Side-chain swaps in a minibinder against profilin

The target is a eukaryotic profilin, an actin-binding protein. The site spans its N-terminal helical region, a central patch of aromatic and acidic residues, and its C-terminus.

Target sequence: MQVRLFILLLRTRGSFLSCCHFAIVFFRPVCKMSEWDSVVKEWLVDTGYCCAGGIASAEDGSVFAAAADDGDGWSKLFKEDHEEDVLGEDGSVSGKVTINEACTLKAAVDEGSCPNGVWIGGQKYKVVAPEKGFDYNGTSFDITMCARPKGGAHLIKTQNGSIVIALYDEEKEQDKGNSRTTALAFAEYLHQSGY

The starting binder has 86 residues in three helices: QSFEEIQAELLELLIEELEVFADEVEELERSGSSDYRKEIQKLKQRLIKRLMKAVKKFRGLVTSRQYNELTRMAMDILFPVHEMYQ

Co-folded model of the target and the binder:
């Protein structure tokens, strides 16, 4: 009954042109936070244990929710495809690679490694500790700990195809322990909600 | 094809998938399932998968940022379903 009413409202909020205009307005990124962005902010950022966070689809690594303590979550969670230097063993540039950040995120979670690093918001992370099947309050999660100088990321895959992304910054007195527990609590919430 | 036209096309697909979900919920309710909460979560999972399948039709037609925006559009439309069936 309730979902039928929602569908009816979507269909009857105007003509086809009104539906197109409505979609454009809802998906304009300027100064508007989606309901999913608000959930991320409440669970991850407002705790003070994470400086930014997001949610991605586990199918392809596409980020669909982002929040940060300075109000600019999307710049922290995603950067359009970019070129980066590939370093040889001696630290010299040996070539270039095109980074698709969604692909690096998916590889980190699925494979526990990514040869050219895991890239989140234009920052490079190294996979430190993959943990498949971690039991948290009776629910199994795949956790991938990633590190950068003075910070890190927890990537937590739910059984229902979501990846929680939790970023912590040691310069903000955040640490991997509290941010990990915060990220797991959010992943549990998503799991219990069917995500 | 403009990004606005792609968004409009995706919206039509998402509405069609919500109709399928509505049909599935109504059938579940008529069946008198003894494990309604478990079954409704299964239906939600099938819906999410169908919405993501619709988004994937546009892979390769949009930039990576635009693709994230299409995924977000699907998840934003799913949000009332999340509220209804917590």
């Amino acid at each position: 009954m309730q979902v039928r009413l929602f569908i009816l409202l979507l269909r009857t909020r105007g003509s086809f042109l009104s539906c197109c205009h409505f979609a454009i307005v809802f998906f304009r990124p300027v100064c508007k936070m989606s309901e999913w962005d608000s959930v991320v902010k409440e669970w991850l950022v407002d705790t003070g244990y994470c400086c930014a966070g997001g949610i991605a689809s586990a199918e392809d690594g596409s980020v669909f929710a982002a929040a940060a303590d300075d109000g600019d979550g999307w710049s922290k969670l995603f950067k359009e495809d970019h070129e980066e230097d590939v370093l040889g063993e001696d630290g010299s540039v040996s070539g270039k690679v095109t980074i698709n950040e969604a692909c690096t995120l998916k590889a980190a979670v699925d494979e526990g490694s990514c040869p050219n690093g895991v890239w989140i918001g234009g920052q490079k992370y190294k996979v430190v500790a993959p943990e498949k099947g971690f039991d948290y309050n009776g629910t199994s999660f795949d956790i991938t700990m990633c590190a950068r100088p003075k910070g890190g990321a927890h990537l937590i895959k739910t059984q229902n195809g979501s990846i929680v992304i939790a970023l912590y910054d040691e310069e903000k007195e955040q640490d991997k322990g509290n941010s990990r527990t915060t990220a797991l609590a959010f992943a549990e919430y998503l799991h219990q909600s069917g995500y | 094809q403009s990004f606005e036209e792609i968004q409009a096309e995706l919206l039509e697909l998402l509405i069609e998938e919500l109709e399928v979900f509505a049909d599935e919920v109504e059938e579940l309710e008529r069946s008198g399932s003894s494990d309604y909460r478990k079954e409704i979560q299964k239906l939600k999972q099938r819906l999410i998968k169908r919405l993501m399948k619709a988004v994937k039709k546009f892979r390769g037609l949009v930039t990576s940022r635009q693709y994230n925006e299409l995924t977000r559009m699907a998840m934003d439309i799913l949000f009332p379903v999340h509220e209804m069936y917590q």

All structures here are predicted, and every binding outcome is computed from them rather than measured. Each variant is made from the running best, initially the starting binder, and compared with it. Swaps always refer to binder positions.

F21L/S64D is predicted to bind far more weakly. In helix 3, binder Ser64 hydrogen-bonds to target Glu80 and Asp81. Aspartate finds a hydrogen bond to target Asn100 but puts a negative charge beside both acids. Repulsion is the likely problem, since Leu21 in helix 1 keeps phenylalanine's contact with target Val3.

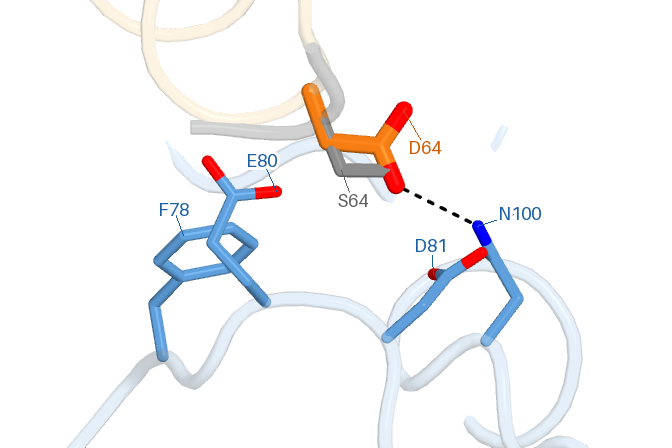
S64D with target Phe78, Glu80, Asp81 and Asn100, showing the old side chain in gray, the new in orange and target residues in blue. Each close-up shows one of several predicted models, with close polar atoms joined by dashes; the text follows the consensus of the predictions, so the two can differ.

E4V/A22W/N68F/L78Y gives a large predicted loss, and the binder cannot be placed reliably. Beforehand, binder Asn68 lies against target Trp74 and Phe78 and hydrogen-bonds to the Val63 backbone, while binder Ala22 and Leu78 touch target Arg4 and Tyr195. Aromatic rings may be too bulky at these contacts, though no single swap can be blamed.

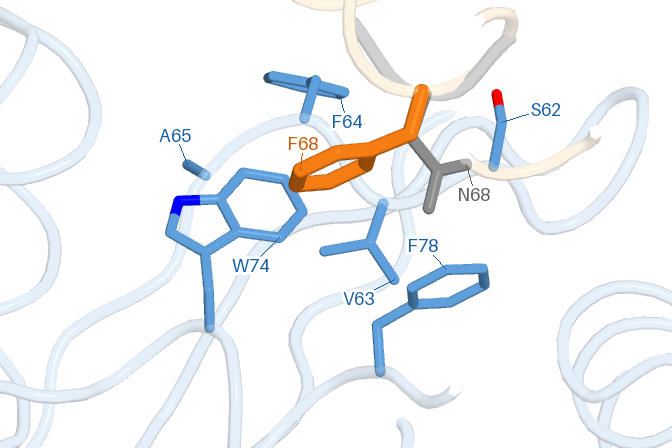
N68F laid onto the earlier pose, with target Ser62, Val63, Trp74 and Phe78.

With K56D/R72A, predicted affinity falls sharply and the binder sits differently. The salt bridges from binder Lys56 to target Glu59 and from binder Arg72 to target Asp37 disappear, as does the arginine's hydrogen bond to the backbone of target Phe64. This acidic surface probably favors positive partners.

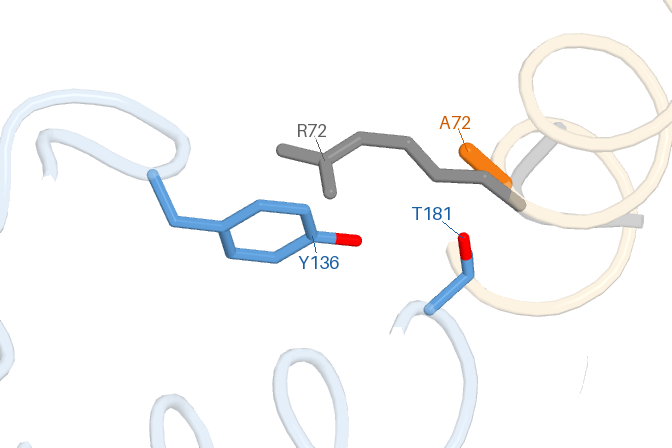
R72A, with the old binder laid onto the new pose, beside target Tyr136 and Thr181.

K56R/H82N is predicted to bind more tightly and becomes the running best. In helix 2, Arg56 preserves the salt bridge with target Glu59. In helix 3, Asn82 trades histidine's hydrogen bond to target Tyr189 for bonds to Tyr195 and the Ser193 backbone. The small amide may suit the target's C-terminus, but either swap could supply the gain.

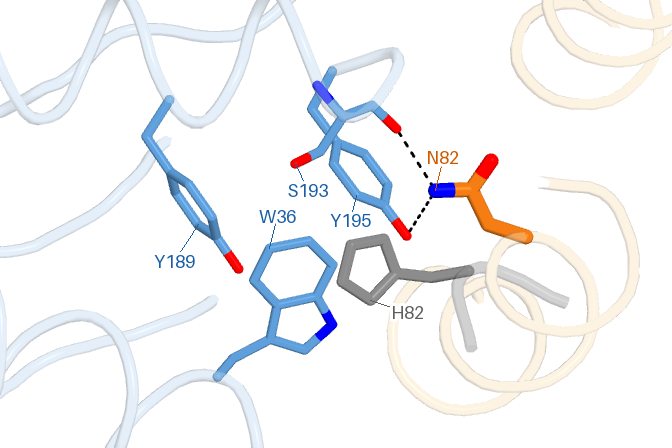
H82N with target Trp36, Tyr189, Ser193 and Tyr195.

Computed binding goes down steeply with L11I/D76P/M84Q/Y85H. The binder shifts, and its positions 84 and 85 let go of the target's N-terminal helix, where methionine had covered Gln2, Val3 and Phe6, and tyrosine Val3. More polar residues probably suit that greasy patch poorly. Binder Pro76 gains a backbone hydrogen bond to target Tyr195 but may distort helix 3.

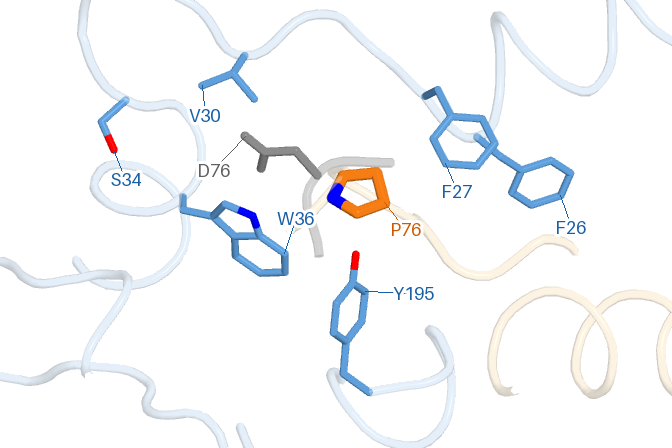
D76P with target Phe26, Phe27, Ser34, Trp36 and Tyr195.

E26D/M52N/N82F/Y85W leaves predicted affinity about level and is not kept. Binder Asp26 still pairs with target Arg4, and binder Trp85 still meets target Val3, while binder position 52 moves from target Ser57 to Glu59. Binder Phe82 gives up asparagine's hydrogen bonds but rests on target Gly194 and Tyr195, so packing may substitute for them.

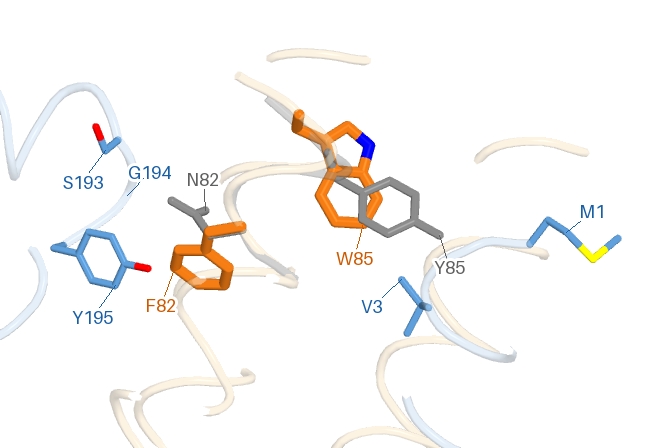
N82F and Y85W with target Val3, Ser193, Gly194 and Tyr195.

Y67K/I77Y makes little difference to computed binding and is set aside. Binder Lys67 stays against target Asp60 and Ser62 without tyrosine's hydrogen bond, and binder Tyr77 firms up a marginal contact with target Leu10. Either both changes are minor or they cancel.

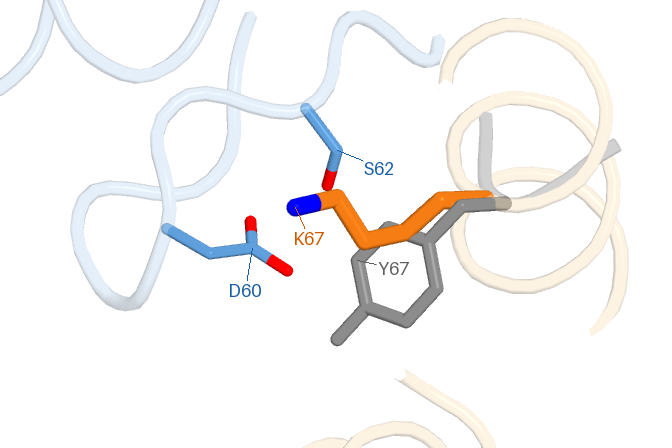
Y67K with target Asp60 and Ser62.

T63R/R72I/L78F/Y85I brings a predicted loss. Binder Ile72 retains contact with target Phe64 and Trp74 but cannot make arginine's salt bridge or side-chain hydrogen bond. That may outweigh the new bridge from Arg63, in a binder loop, to target Glu80. Binder positions 78 and 85 keep their partners.

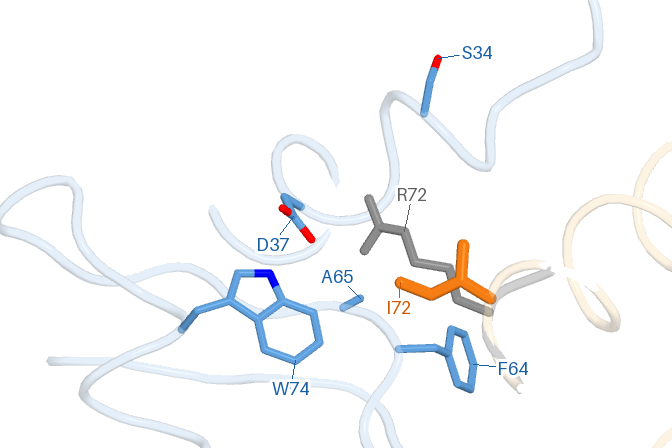
R72I with target Asp37, Phe64 and Trp74.

For Q45A/M75G, predicted affinity falls a long way, with no dependable placement of the binder. In the running best, Met75 nestles among target Trp36, Phe64 and Tyr195, and binder Gln45 hydrogen-bonds to the backbone of target Gly194. Trimming both presumably removes these anchors, and glycine may also loosen helix 3.

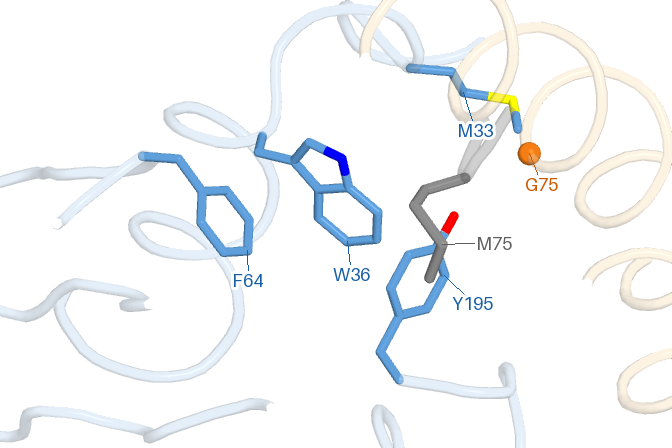
M75G with target Met33, Trp36, Phe64 and Tyr195.

Q45I/R72E is predicted to bind much more weakly, and its position on the target is uncertain. Isoleucine cannot reproduce glutamine's hydrogen bond to target Gly194, and glutamate would face target Asp37 with a like charge. Either could account for the result.

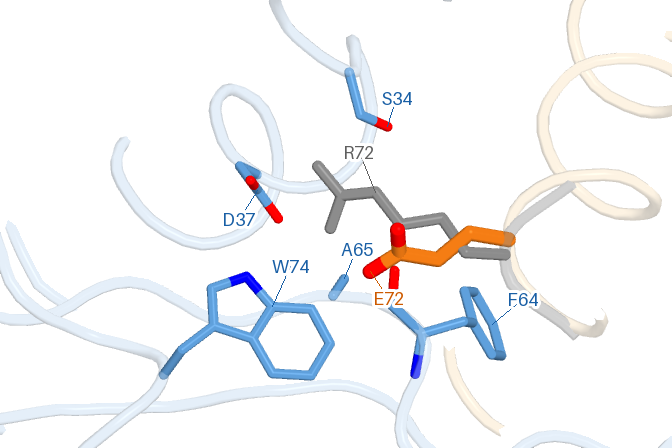
R72E laid onto the earlier pose, with target Asp37, Phe64 and Trp74.

With L11H/K44F/I48K/D76S, computed binding goes up, making this the running best. In helix 2, Phe44 reaches target Tyr195 where lysine had no stable partner, and binder Lys48 hydrogen-bonds to the backbones of target Asn160 and Gly194. Binder His11 bonds to the backbone of target Leu10, and binder Ser76 meets target Met33. The replaced residues at most grazed the target, so the gain may be shared among these new contacts.

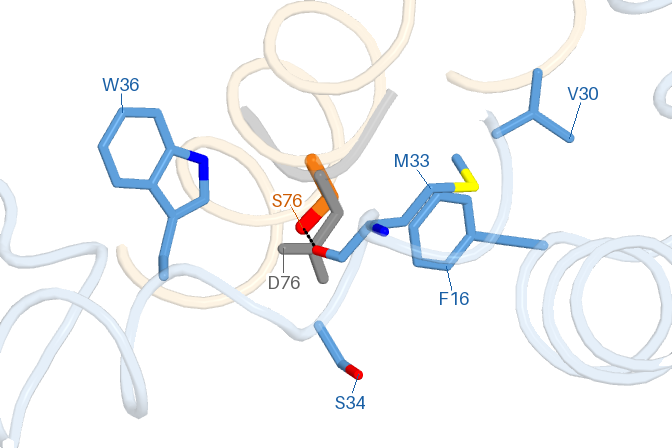
D76S with target Val30, Met33, Ser34 and Trp36.

Predicted affinity holds roughly steady with H11Q/F79M, which is not carried forward. Binder Gln11 keeps the hydrogen bond to target Leu10, suggesting that either polar side chain can serve. Binder Met79 stays on target Trp36 but loses phenylalanine's reach to Glu35 and Val39, at no evident cost.

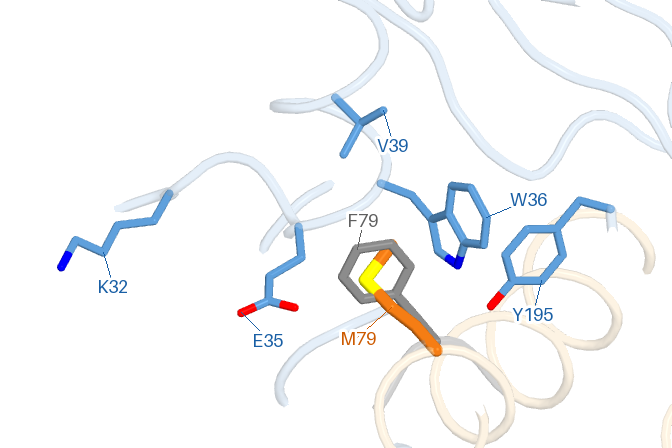
F79M with target Glu35, Trp36 and Val39.

A22D/M84D produces a large predicted loss. Binder Asp84 abandons the patch around target Val3 and Phe6, plausibly because a charge is costly to bury there. Binder Asp22 forms no salt bridge with target Arg4, which alanine had touched. The binder shifts, separating its Asp23 from target Arg4 and its His11 from target Leu10.

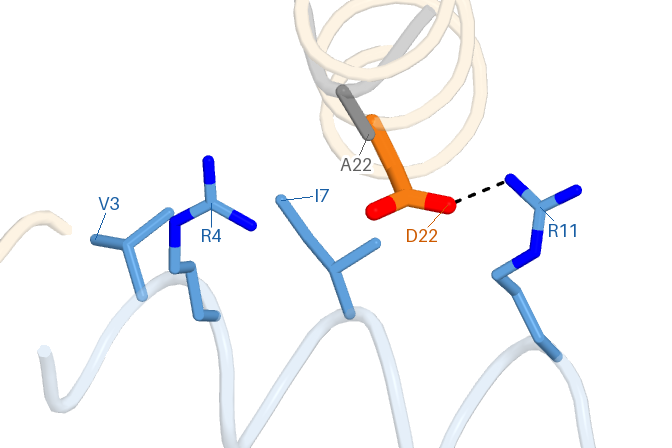
A22D with target Val3, Arg4, Ile7 and Arg11.

E29Q/Y67V/S76D/P80N is predicted to bind about as well, so the running best stands. Binder position 29 has no stable contact either way, and binder Asn80 still touches target Phe6. Binder Val67 loses the hydrogen bond to target Asp60, and binder Asp76 the contact with target Met33. Neither seems essential, although a new salt bridge from binder Arg59 to target Glu59 may compensate.

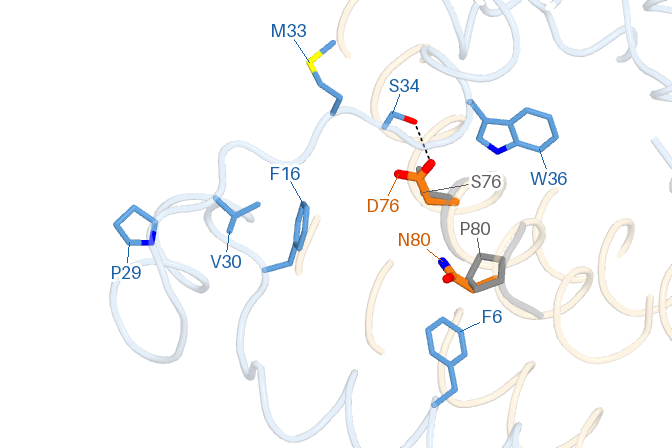
P80N and S76D with target Phe6, Met33, Ser34 and Trp36.

Predicted affinity falls with E19N/A22I/R65E/V81I. Binder Asn19 loses the salt bridge to target Arg11, binder Ile81 leaves target Phe6, and binder Glu65 brings a like charge near target Glu80. The larger binder Ile22 touches target Arg4, Leu5 and Leu8, but the pose shifts and helix 1 loses its hold on target Leu10. Both charge and bulk may contribute.

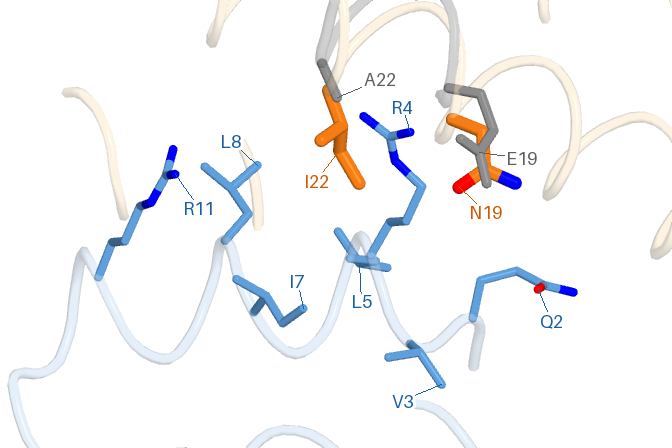
A22I and E19N with target Arg4, Leu5, Ile7, Leu8 and Arg11.

The overall best carries L11H/K44F/I48K/K56R/D76S/H82N and is predicted to bind far more tightly than the start, with a confidently modelled interface: QSFEEIQAELHELLIEELEVFADEVEELERSGSSDYRKEIQKLFQRLKKRLMKAVRKFRGLVTSRQYNELTRMAMSILFPVNEMYQ

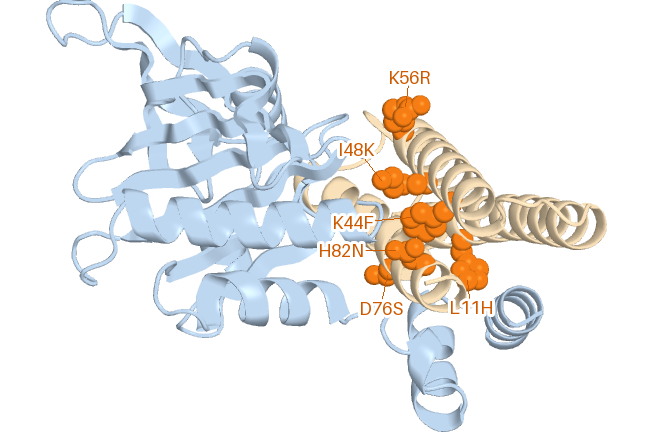
The final complex, with the target pale blue, the binder pale orange and side chains that differ from the start as orange spheres.

Because the swaps come in groups, preferences at single positions are inferences. On the target's central patch, the predictions favor a binder with Met75 among the aromatic rings, Asn68 bonding to backbone, neutral Ser64 beside the acidic loop, and positive residues at 56 and especially 72. The target's N-terminal helix appears to want binder acids at 19, 23 and 26 facing its arginines, a small residue at 22, a hydrogen-bond donor at 11 and hydrophobic Met84. At the target's C-terminus, the favored binder set is Phe44 for packing, with Gln45, Lys48 and Asn82 for hydrogen bonds.

Binder positions 67, 77, 79, 80 and 82 appear to tolerate some change. The predictions argue against acids at binder positions 64, 65 and 72, bulk or charge at 22, polar residues at 84, and glycine at 75 or proline at 76 in the middle of helix 3.